How does a small protein get a hold on a surface that is both charged and greasy? That was the problem posed by our target, an HTH merR-type domain-containing protein from Actinomycetota, where arginines and a lysine lay beside tyrosines, leucines and a valine. Every structure and binding outcome here was computed, and none was measured.

The target sequence: MGGRMQIGEVAERTGLSLRTIRYYEEVGLVVPSDRSQGGFRLYAEPDVDRLQVIKRMKPLGFQLEEMRELLALLETHSATDDRDQHLDRLAAFHAAAEERCEELRAQLRIAEEFAGALRAYLPGD

The starting design, a 64-residue minibinder: SIEFEINKMFAELAFRKKEAQAAGDSKLANKYFNAFMALEELFPDVPEEGDEDGDADWEAYLEQ

Co-folded model of the target and the binder:
């Protein structure tokens, strides 16, 4: 029982492909907590939480090193000896995320204008 | 097959990312990482060879 999952369940819970999950391990971004006696990856709840963070960062255009840094910040939040520096880096990530959200809103406005313009070519009936 | 060629592209991008990282070229390594992720967005339904969780994991080949 417990919170141990194989990669197939992790993919179902996160919506990530098996290839993506394996690649995140390859690059050292999210490493499974354990391995079974047969050598299969075993993930715990914190591993799924890390994958969910990355999943949210990717559409905002964050790069691998930014993903790596934020995961490290979140893991050491309660244990840091340099709390002011930690909070400054987290605030920088918050500001960056807000900026990326504004970029997406601008793209949405352009897409909505185009969709609305297409309505002019549809029959009024 | 087209699926085989696409999987070769994934493997090459992962290999070149690891090479660039080992050479200390973090900017190039990040470009290969981004290219891998972009390829996955383009071909999300192409199954990886050795989809079982085991020794066929391409990660094991790249760690050597």

At the outset, the binder's Asn7, Phe10, Phe36 and Glu40 gathered around target Arg19, while its Phe33 rested against the target's tyrosines. These came from the first two helices, with an acidic loop and a third helix supplying further contacts. In each round, a script made substitutions in the current lead, the best design so far.

We began with Asn34 to His and Phe36 to Trp, which yielded a binder predicted to grip the target less firmly than the starting design. Both lay in helix 2. His34 traded a hydrogen bond to target Gln63 for one to the backbone of target Phe62, while Trp36 kept target Arg19 and Tyr23 and reached Thr20. The binder shifted, however, and contacts lost with target Glu26, Val27 and Phe40 may have outweighed the gains.

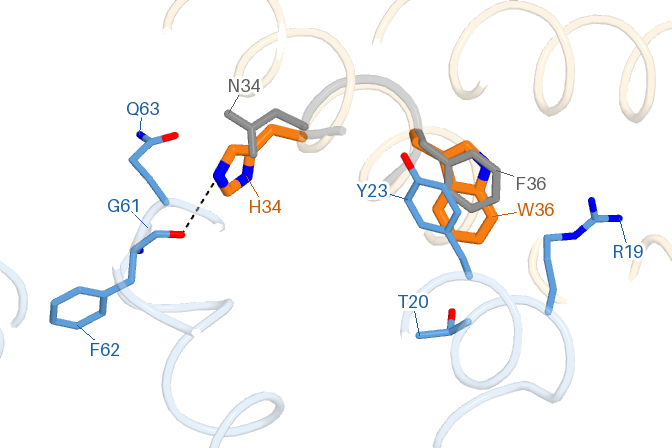
Asn34 to His and Phe36 to Trp, old side chains gray and new ones orange, with target Arg19, Tyr23, Phe62 and Gln63 in blue. Only one of the repeated predictions is pictured each time, with dashes for its possible hydrogen bonds; the description keeps to bonds found in a majority of the models.

Predicted affinity for the next variant, Val46 to Asn with Trp58 to Lys, went down. In helix 3, the tryptophan had lain against target Tyr23 and Glu26, whereas lysine found no lasting partner. Loop position 46 lost its backbone hydrogen bond to target Arg19 and only grazed Leu18 as the binder moved. Either loss could have been responsible.

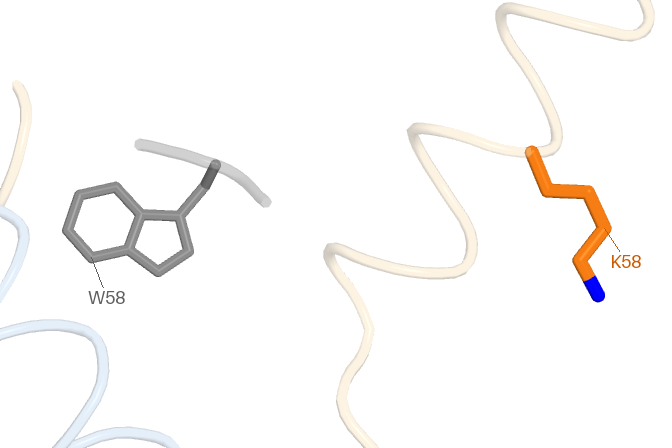
Trp58 to Lys, with the old binder laid onto the new pose and no target residue near enough to draw.

For Phe10 to Glu with Asp53 to Ser, expected binding was far weaker than the current lead's. Phe10, in helix 1, had leaned on target Arg19. In the loop, Asp53 had touched target Ile7 and Phe40 and held Arg41 by a salt bridge and a hydrogen bond to its backbone. The variant could not be placed reliably, so blaming the lost ring or the lost carboxylate remained an inference.

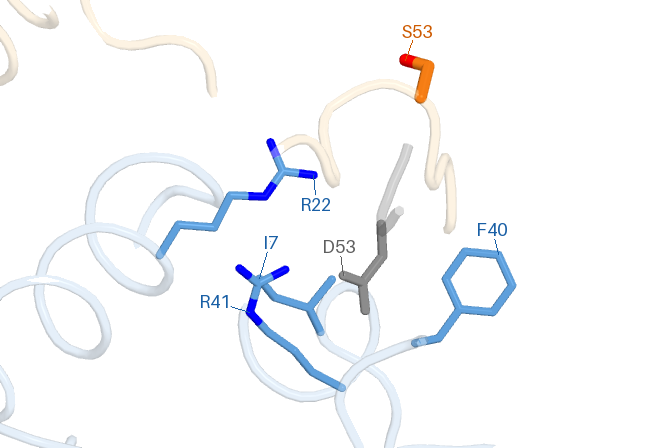
Asp53 to Ser, laid onto the earlier pose beside target Ile7, Arg22, Phe40 and Arg41.

Carrying Asn7 to Asp and Asp53 to Tyr, the binder formed a much weaker modelled interaction. Asn7, in helix 1, had hydrogen-bonded to target Arg19, and tyrosine at 53 could not reproduce the salt bridge to target Arg41. No trustworthy arrangement emerged, and the effects could not be separated.

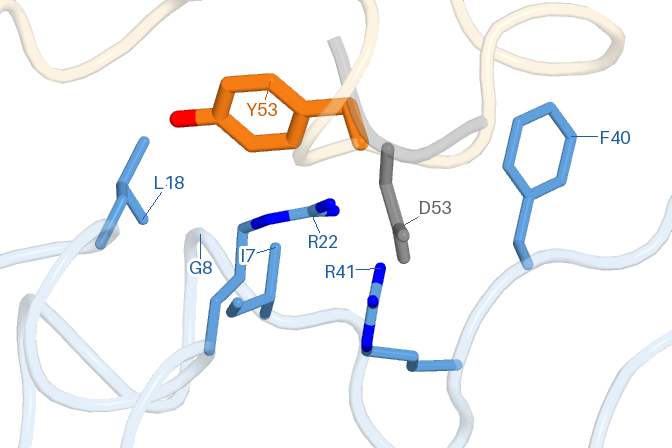
Asp53 to Tyr among target Ile7, Leu18, Arg22, Phe40 and Arg41.

Introducing Leu13 to Val, Phe33 to Val and Glu59 to Asp sharply decreased predicted affinity. Leu13 had only brushed target Tyr23, and Glu59 had no regular partner, but Phe33 had reached from helix 2 across target Tyr23, Tyr24, Val27 and Leu64. Valine was probably too small for that hydrophobic patch, although the variant's placement was too uncertain to confirm it.

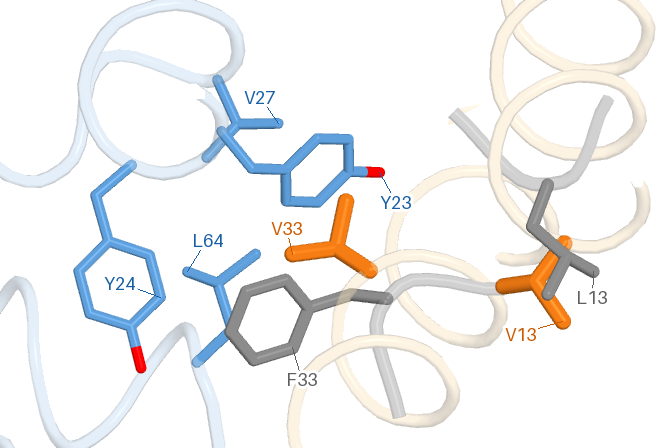
Phe33 to Val and Leu13 to Val, with target Tyr23, Tyr24, Val27 and Leu64.

Asp51 to Thr yielded a binder predicted to hold on about as firmly as the current lead. This loop aspartate had engaged target Arg22 through a salt bridge and a backbone hydrogen bond, and threonine kept neither. Perhaps those bonds offered little over contact with water. The starting design stayed in place.

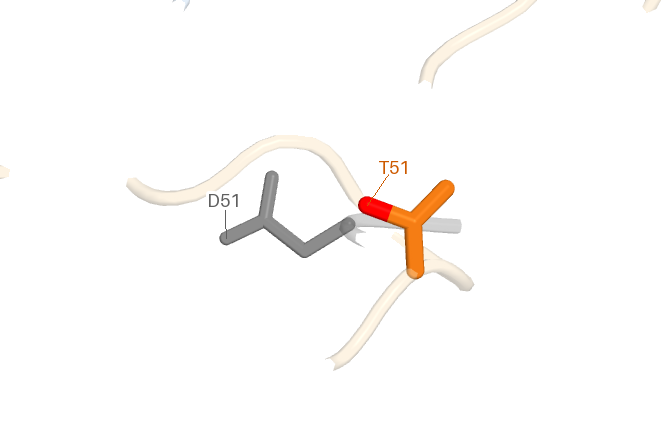
Asp51 to Thr, with the old binder laid onto the new pose and no target residue within drawing range.

With Asn30 to Gln and Glu48 to Phe, predicted affinity went up. In helix 2, the longer glutamine preserved hydrogen bonds to target Gln63 and the Leu64 backbone while also nestling against both residues. In the loop, Phe48 gave up a salt bridge to target Arg22 but spread across Leu18, Arg19 and Arg22, and the backbone of binder Pro47 gained a hydrogen bond to target Arg19. Arginine offers a ring both a flat face and a hydrocarbon stem, so added packing at either position plausibly helped. Both substitutions were carried forward.

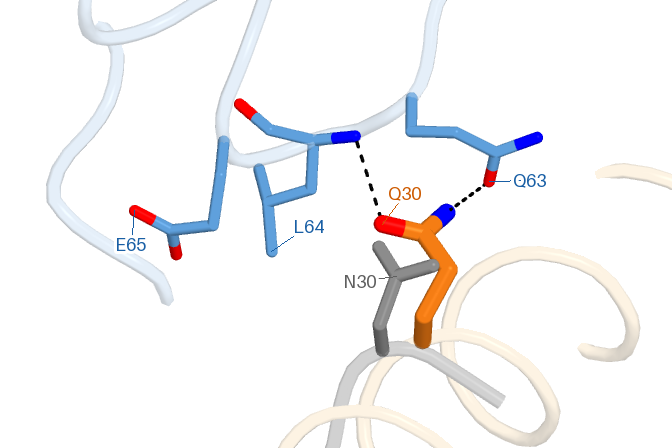
Asn30 to Gln beside target Gln63, Leu64 and Glu65.

For Phe33 to Ile with Glu40 to Leu, binding was expected to be far weaker than the new lead's. Glu40, in helix 2, had made a hydrogen bond to target Ser17 and a salt bridge to Arg19, which a leucine side chain cannot do. Isoleucine also removed the ring facing the target's tyrosines. Either change might explain why no convincing complex appeared.

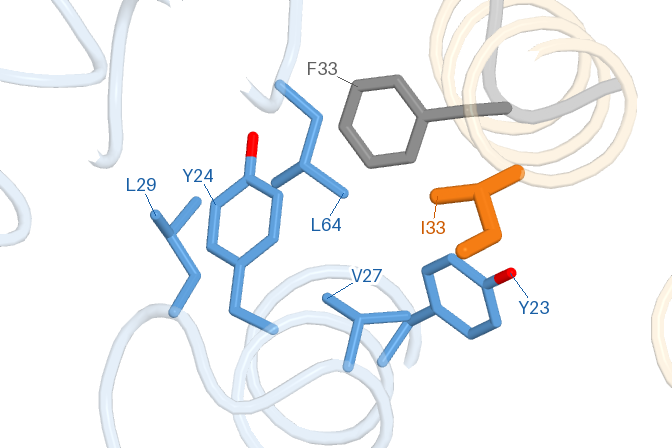
Phe33 to Ile, with target Tyr23, Tyr24, Val27 and Leu64.

Carrying Met37 to Tyr and Phe48 to Pro, the binder made a far weaker computed interaction. The flexible methionine in helix 2 had fitted against target Thr20, Tyr24 and Lys58, of which tyrosine retained only Lys58. Proline kept target Arg22 but let go of Leu18 and Arg19. New contacts from binder Asn34 and Asp53 apparently could not repay the lost packing.

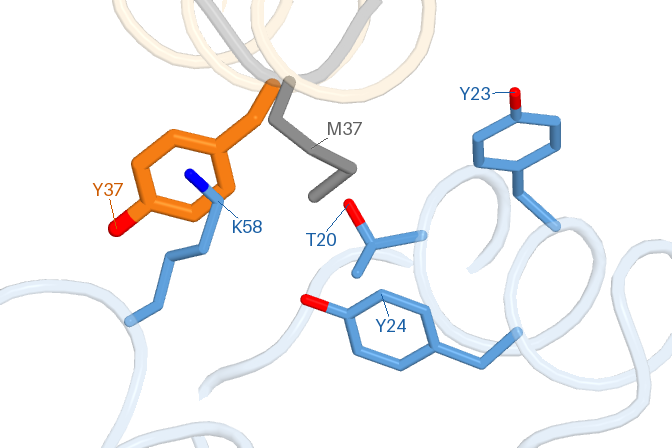
Met37 to Tyr near target Thr20, Tyr23, Tyr24 and Lys58.

Introducing Glu40 to Trp alone greatly decreased predicted affinity. A bulky, neutral ring replaced the carboxylate that had joined target Ser17 and Arg19, and the binder's position became uncertain. This round isolated position 40, suggesting that its charge, its modest size or both mattered.

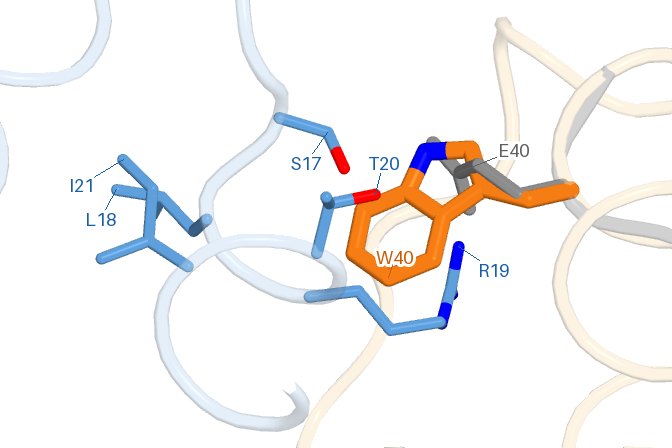
Glu40 to Trp, laid onto the earlier pose by target Ser17, Leu18, Arg19 and Thr20.

Asn7 to Tyr with Phe10 to Asp gave a binder predicted to grip far less firmly. Both helix 1 residues had served target Arg19, the amide by hydrogen bonding and the ring by packing. The variant had no dependable pose, but as with the earlier glutamate at 10, an acid near this arginine seemed no guarantee of a fit.

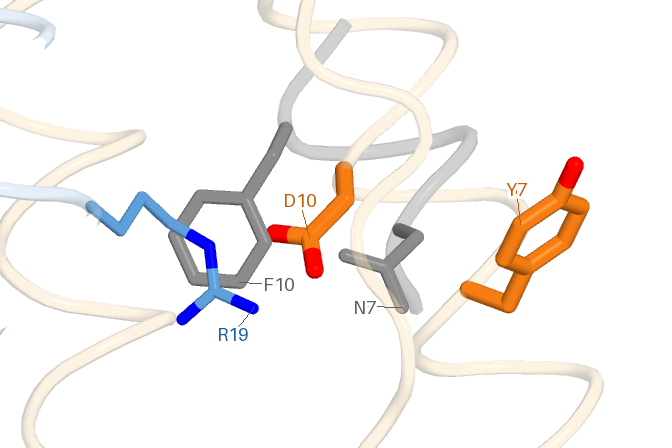
Asn7 to Tyr and Phe10 to Asp, laid onto the earlier pose next to target Arg19.

Predicted affinity for the variant with Ala14 to Thr, Phe33 to Leu and Phe36 to Ala fell steeply. Each original residue had touched target Tyr23, and Phe36 had also flanked target Arg19. No reliable complex was found. Losing the aromatic rings was a likely cause, though the threonine in helix 1 could not be cleared.

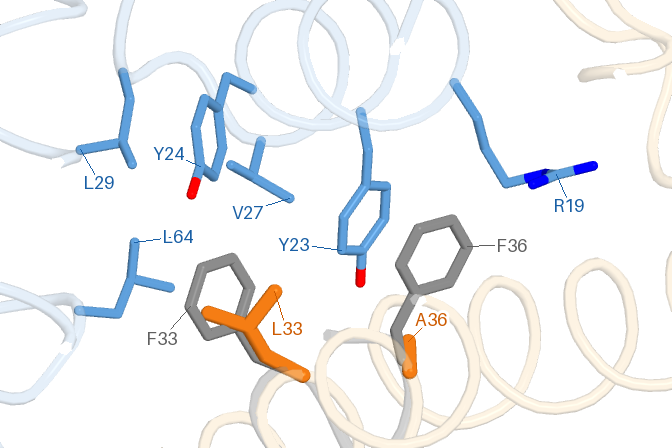
Phe33 to Leu and Phe36 to Ala, laid onto the earlier pose with target Arg19, Tyr23, Tyr24 and Leu64.

For Glu41 to Trp, expected binding was weaker than the current lead's. This helix 2 glutamate had formed a salt bridge with target Lys58, and tryptophan made no consistent contact in return. The missing charge pair probably explained the cost, which was smaller than for the same substitution at 40.

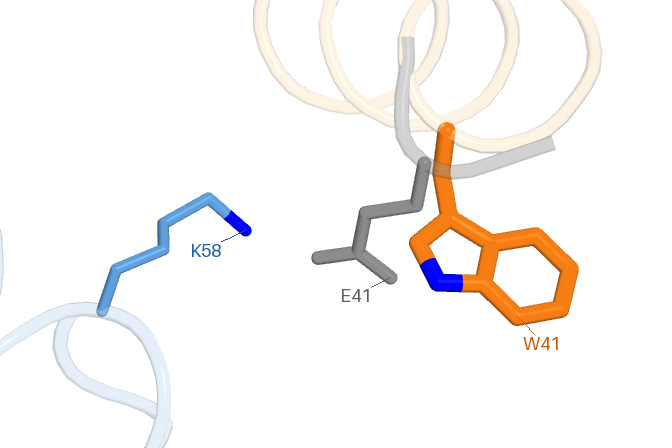
Glu41 to Trp, with target Lys58.

Carrying Gln30 to His, the binder formed a weaker predicted interaction. Histidine still hydrogen-bonded to target Gln63 and lay against Gln63 and Leu64, but the bond to the Leu64 backbone disappeared. A flexible amide presumably met that backbone more easily than a rigid ring could.

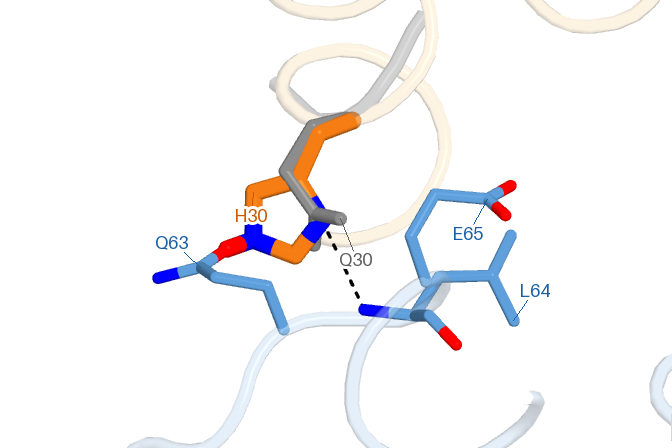
Gln30 to His beside target Gln63, Leu64 and Glu65.

Introducing Ala23 to Gln, Gln30 to Asn and Phe48 to Glu decreased computed affinity. Binder position 23 had no stable target contact either way. The other substitutions restored the starting residues without restoring their old contacts: Asn30 merely skimmed target Leu64, and Glu48 engaged nothing steadily. That supported the value of the packing by Gln30 and Phe48, even though binder Asp53 regained its salt bridge to target Arg41.

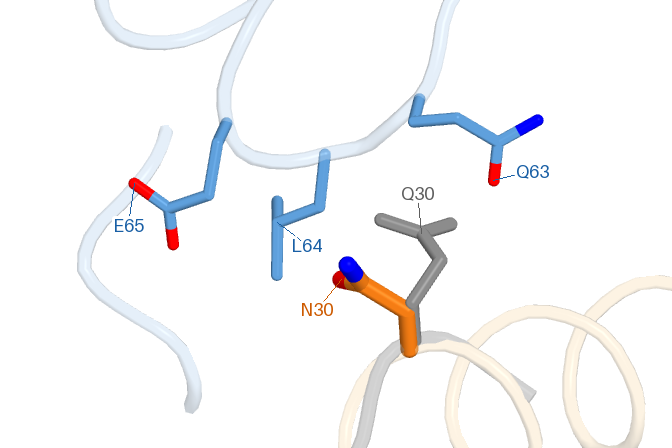
Gln30 to Asn, with target Gln63, Leu64 and Glu65.

Phe36 to Pro with Asp53 to Met yielded a far looser predicted grip. Proline removed the ring against target Arg19 and Tyr23 and may have distorted helix 2. In the current lead, Asp53 had touched target Phe40 and used its own backbone to bond to target Arg35. Without a credible pose, the blame could not be divided.

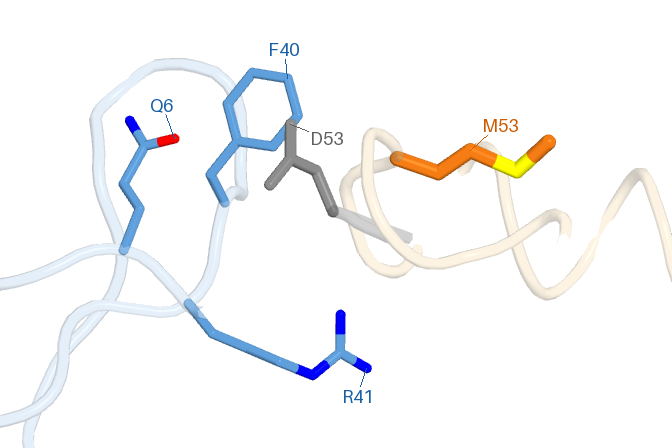
Asp53 to Met near target Gln6, Phe40 and Arg41.

Predicted affinity for the Lys17 to Gln variant rose. The helix 1 lysine had rested on target Val27, with its positive charge close to target Arg68. Neutral glutamine kept the packing and presumably relieved the repulsion. Nearby, binder Lys18 gained a salt bridge to target Glu26, and binder Gln21 a hydrogen bond to target Arg68. Gln17 joined the current lead.

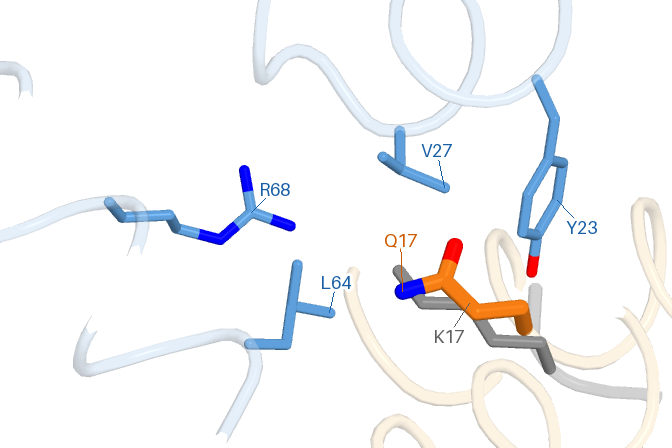
Lys17 to Gln among target Tyr23, Val27, Leu64 and Arg68.

For Asp51 to Ala, expected binding was roughly on par with the current lead's. By then the aspartate had no persistent partner. Alanine picked up target Leu18, but binder Phe48 lost that same residue and binder Asp53 lost contacts with target Arg41. The changes seemed to cancel, and the variant was set aside.

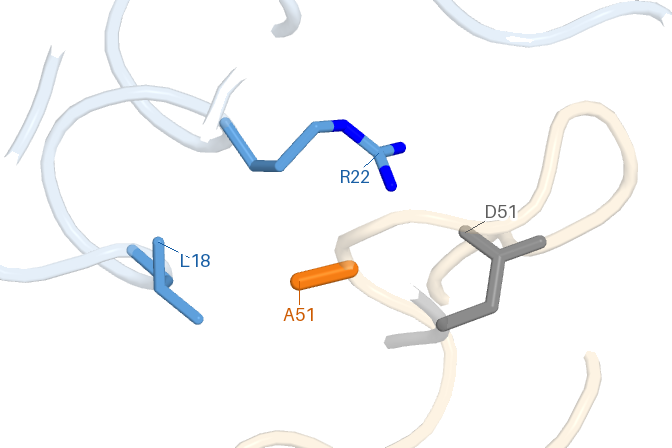
Asp51 to Ala by target Leu18 and Arg22, with the old binder laid onto the new pose.

Carrying Ala14 to Val, Asp51 to Ala and Ala60 to Lys, the binder formed a stronger modelled interaction than the current lead. Val14 extended helix 1's packing from target Tyr23 to Glu26, Ala51 met target Leu18, and Lys60 in helix 3 had no settled contact. Binder Gln17 gained packing and a hydrogen bond with target Tyr23, and binder Gln21 bonded to the backbone of target Val27. Against that, binder Phe33 left target Tyr24 and Val27, and binder Pro47 lost its bond to target Arg19. Since Ala51 alone had changed little, the gain probably needed Val14, Lys60 or the combination. All three were kept.

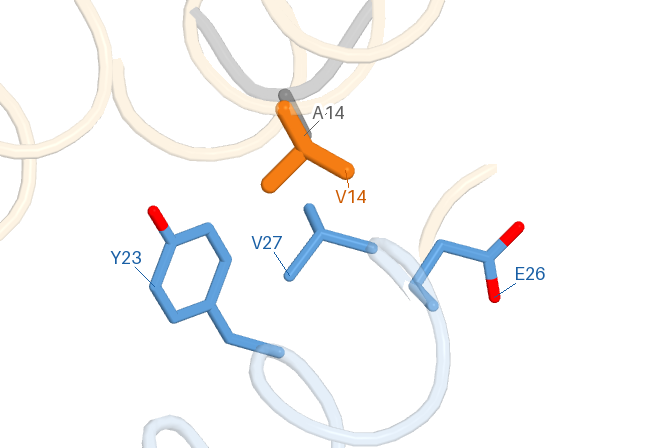
Ala14 to Val, with target Tyr23, Glu26 and Val27.

That gave the best design overall, predicted to bind far better than the start and with a confidently modelled interface. It carried Val14, Gln17, Gln30, Phe48, Ala51 and Lys60.

Its sequence: SIEFEINKMFAELVFRQKEAQAAGDSKLAQKYFNAFMALEELFPDVPFEGAEDGDADWEKYLEQ

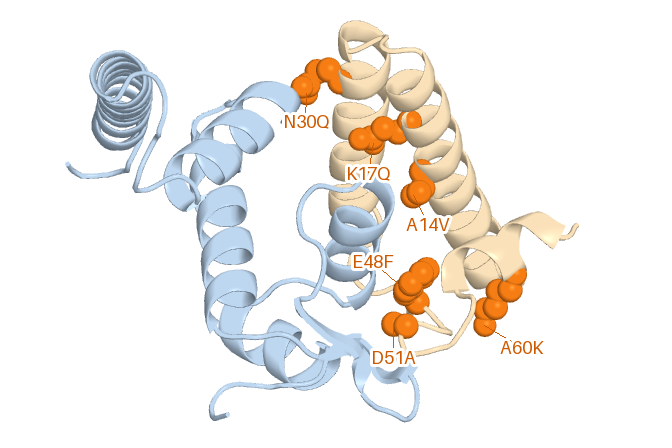
The whole final complex, target pale blue and binder pale orange, with side chains that differ from the start as orange spheres.

So what did this target want? The predictions favored surrounding its Arg19 with mixed chemistry from the binder: an acid at 40, an amide at 7, and phenylalanines at 10, 36 and 48. Over the target's Tyr23 and its hydrophobic neighbours, they favored aromatic rings at binder positions 33 and 58, a flexible methionine at 37 and a small hydrophobic residue at 14. Apart from Glu40, these preferences rested on combined substitutions. Single substitutions supported glutamine at 30 to reach the target's Leu64 backbone, neutral glutamine at 17 near its Arg68, and glutamate over tryptophan at 41, although that salt bridge was absent from the final model.

Binder position 51 was tolerant, while 53 remained unresolved, since it never changed alone and ended outside the interface. The predictions argued against a positive charge beside target Arg68, bulky neutral residues in place of the binder's Glu40, and combinations that stripped away the interface's aromatic rings.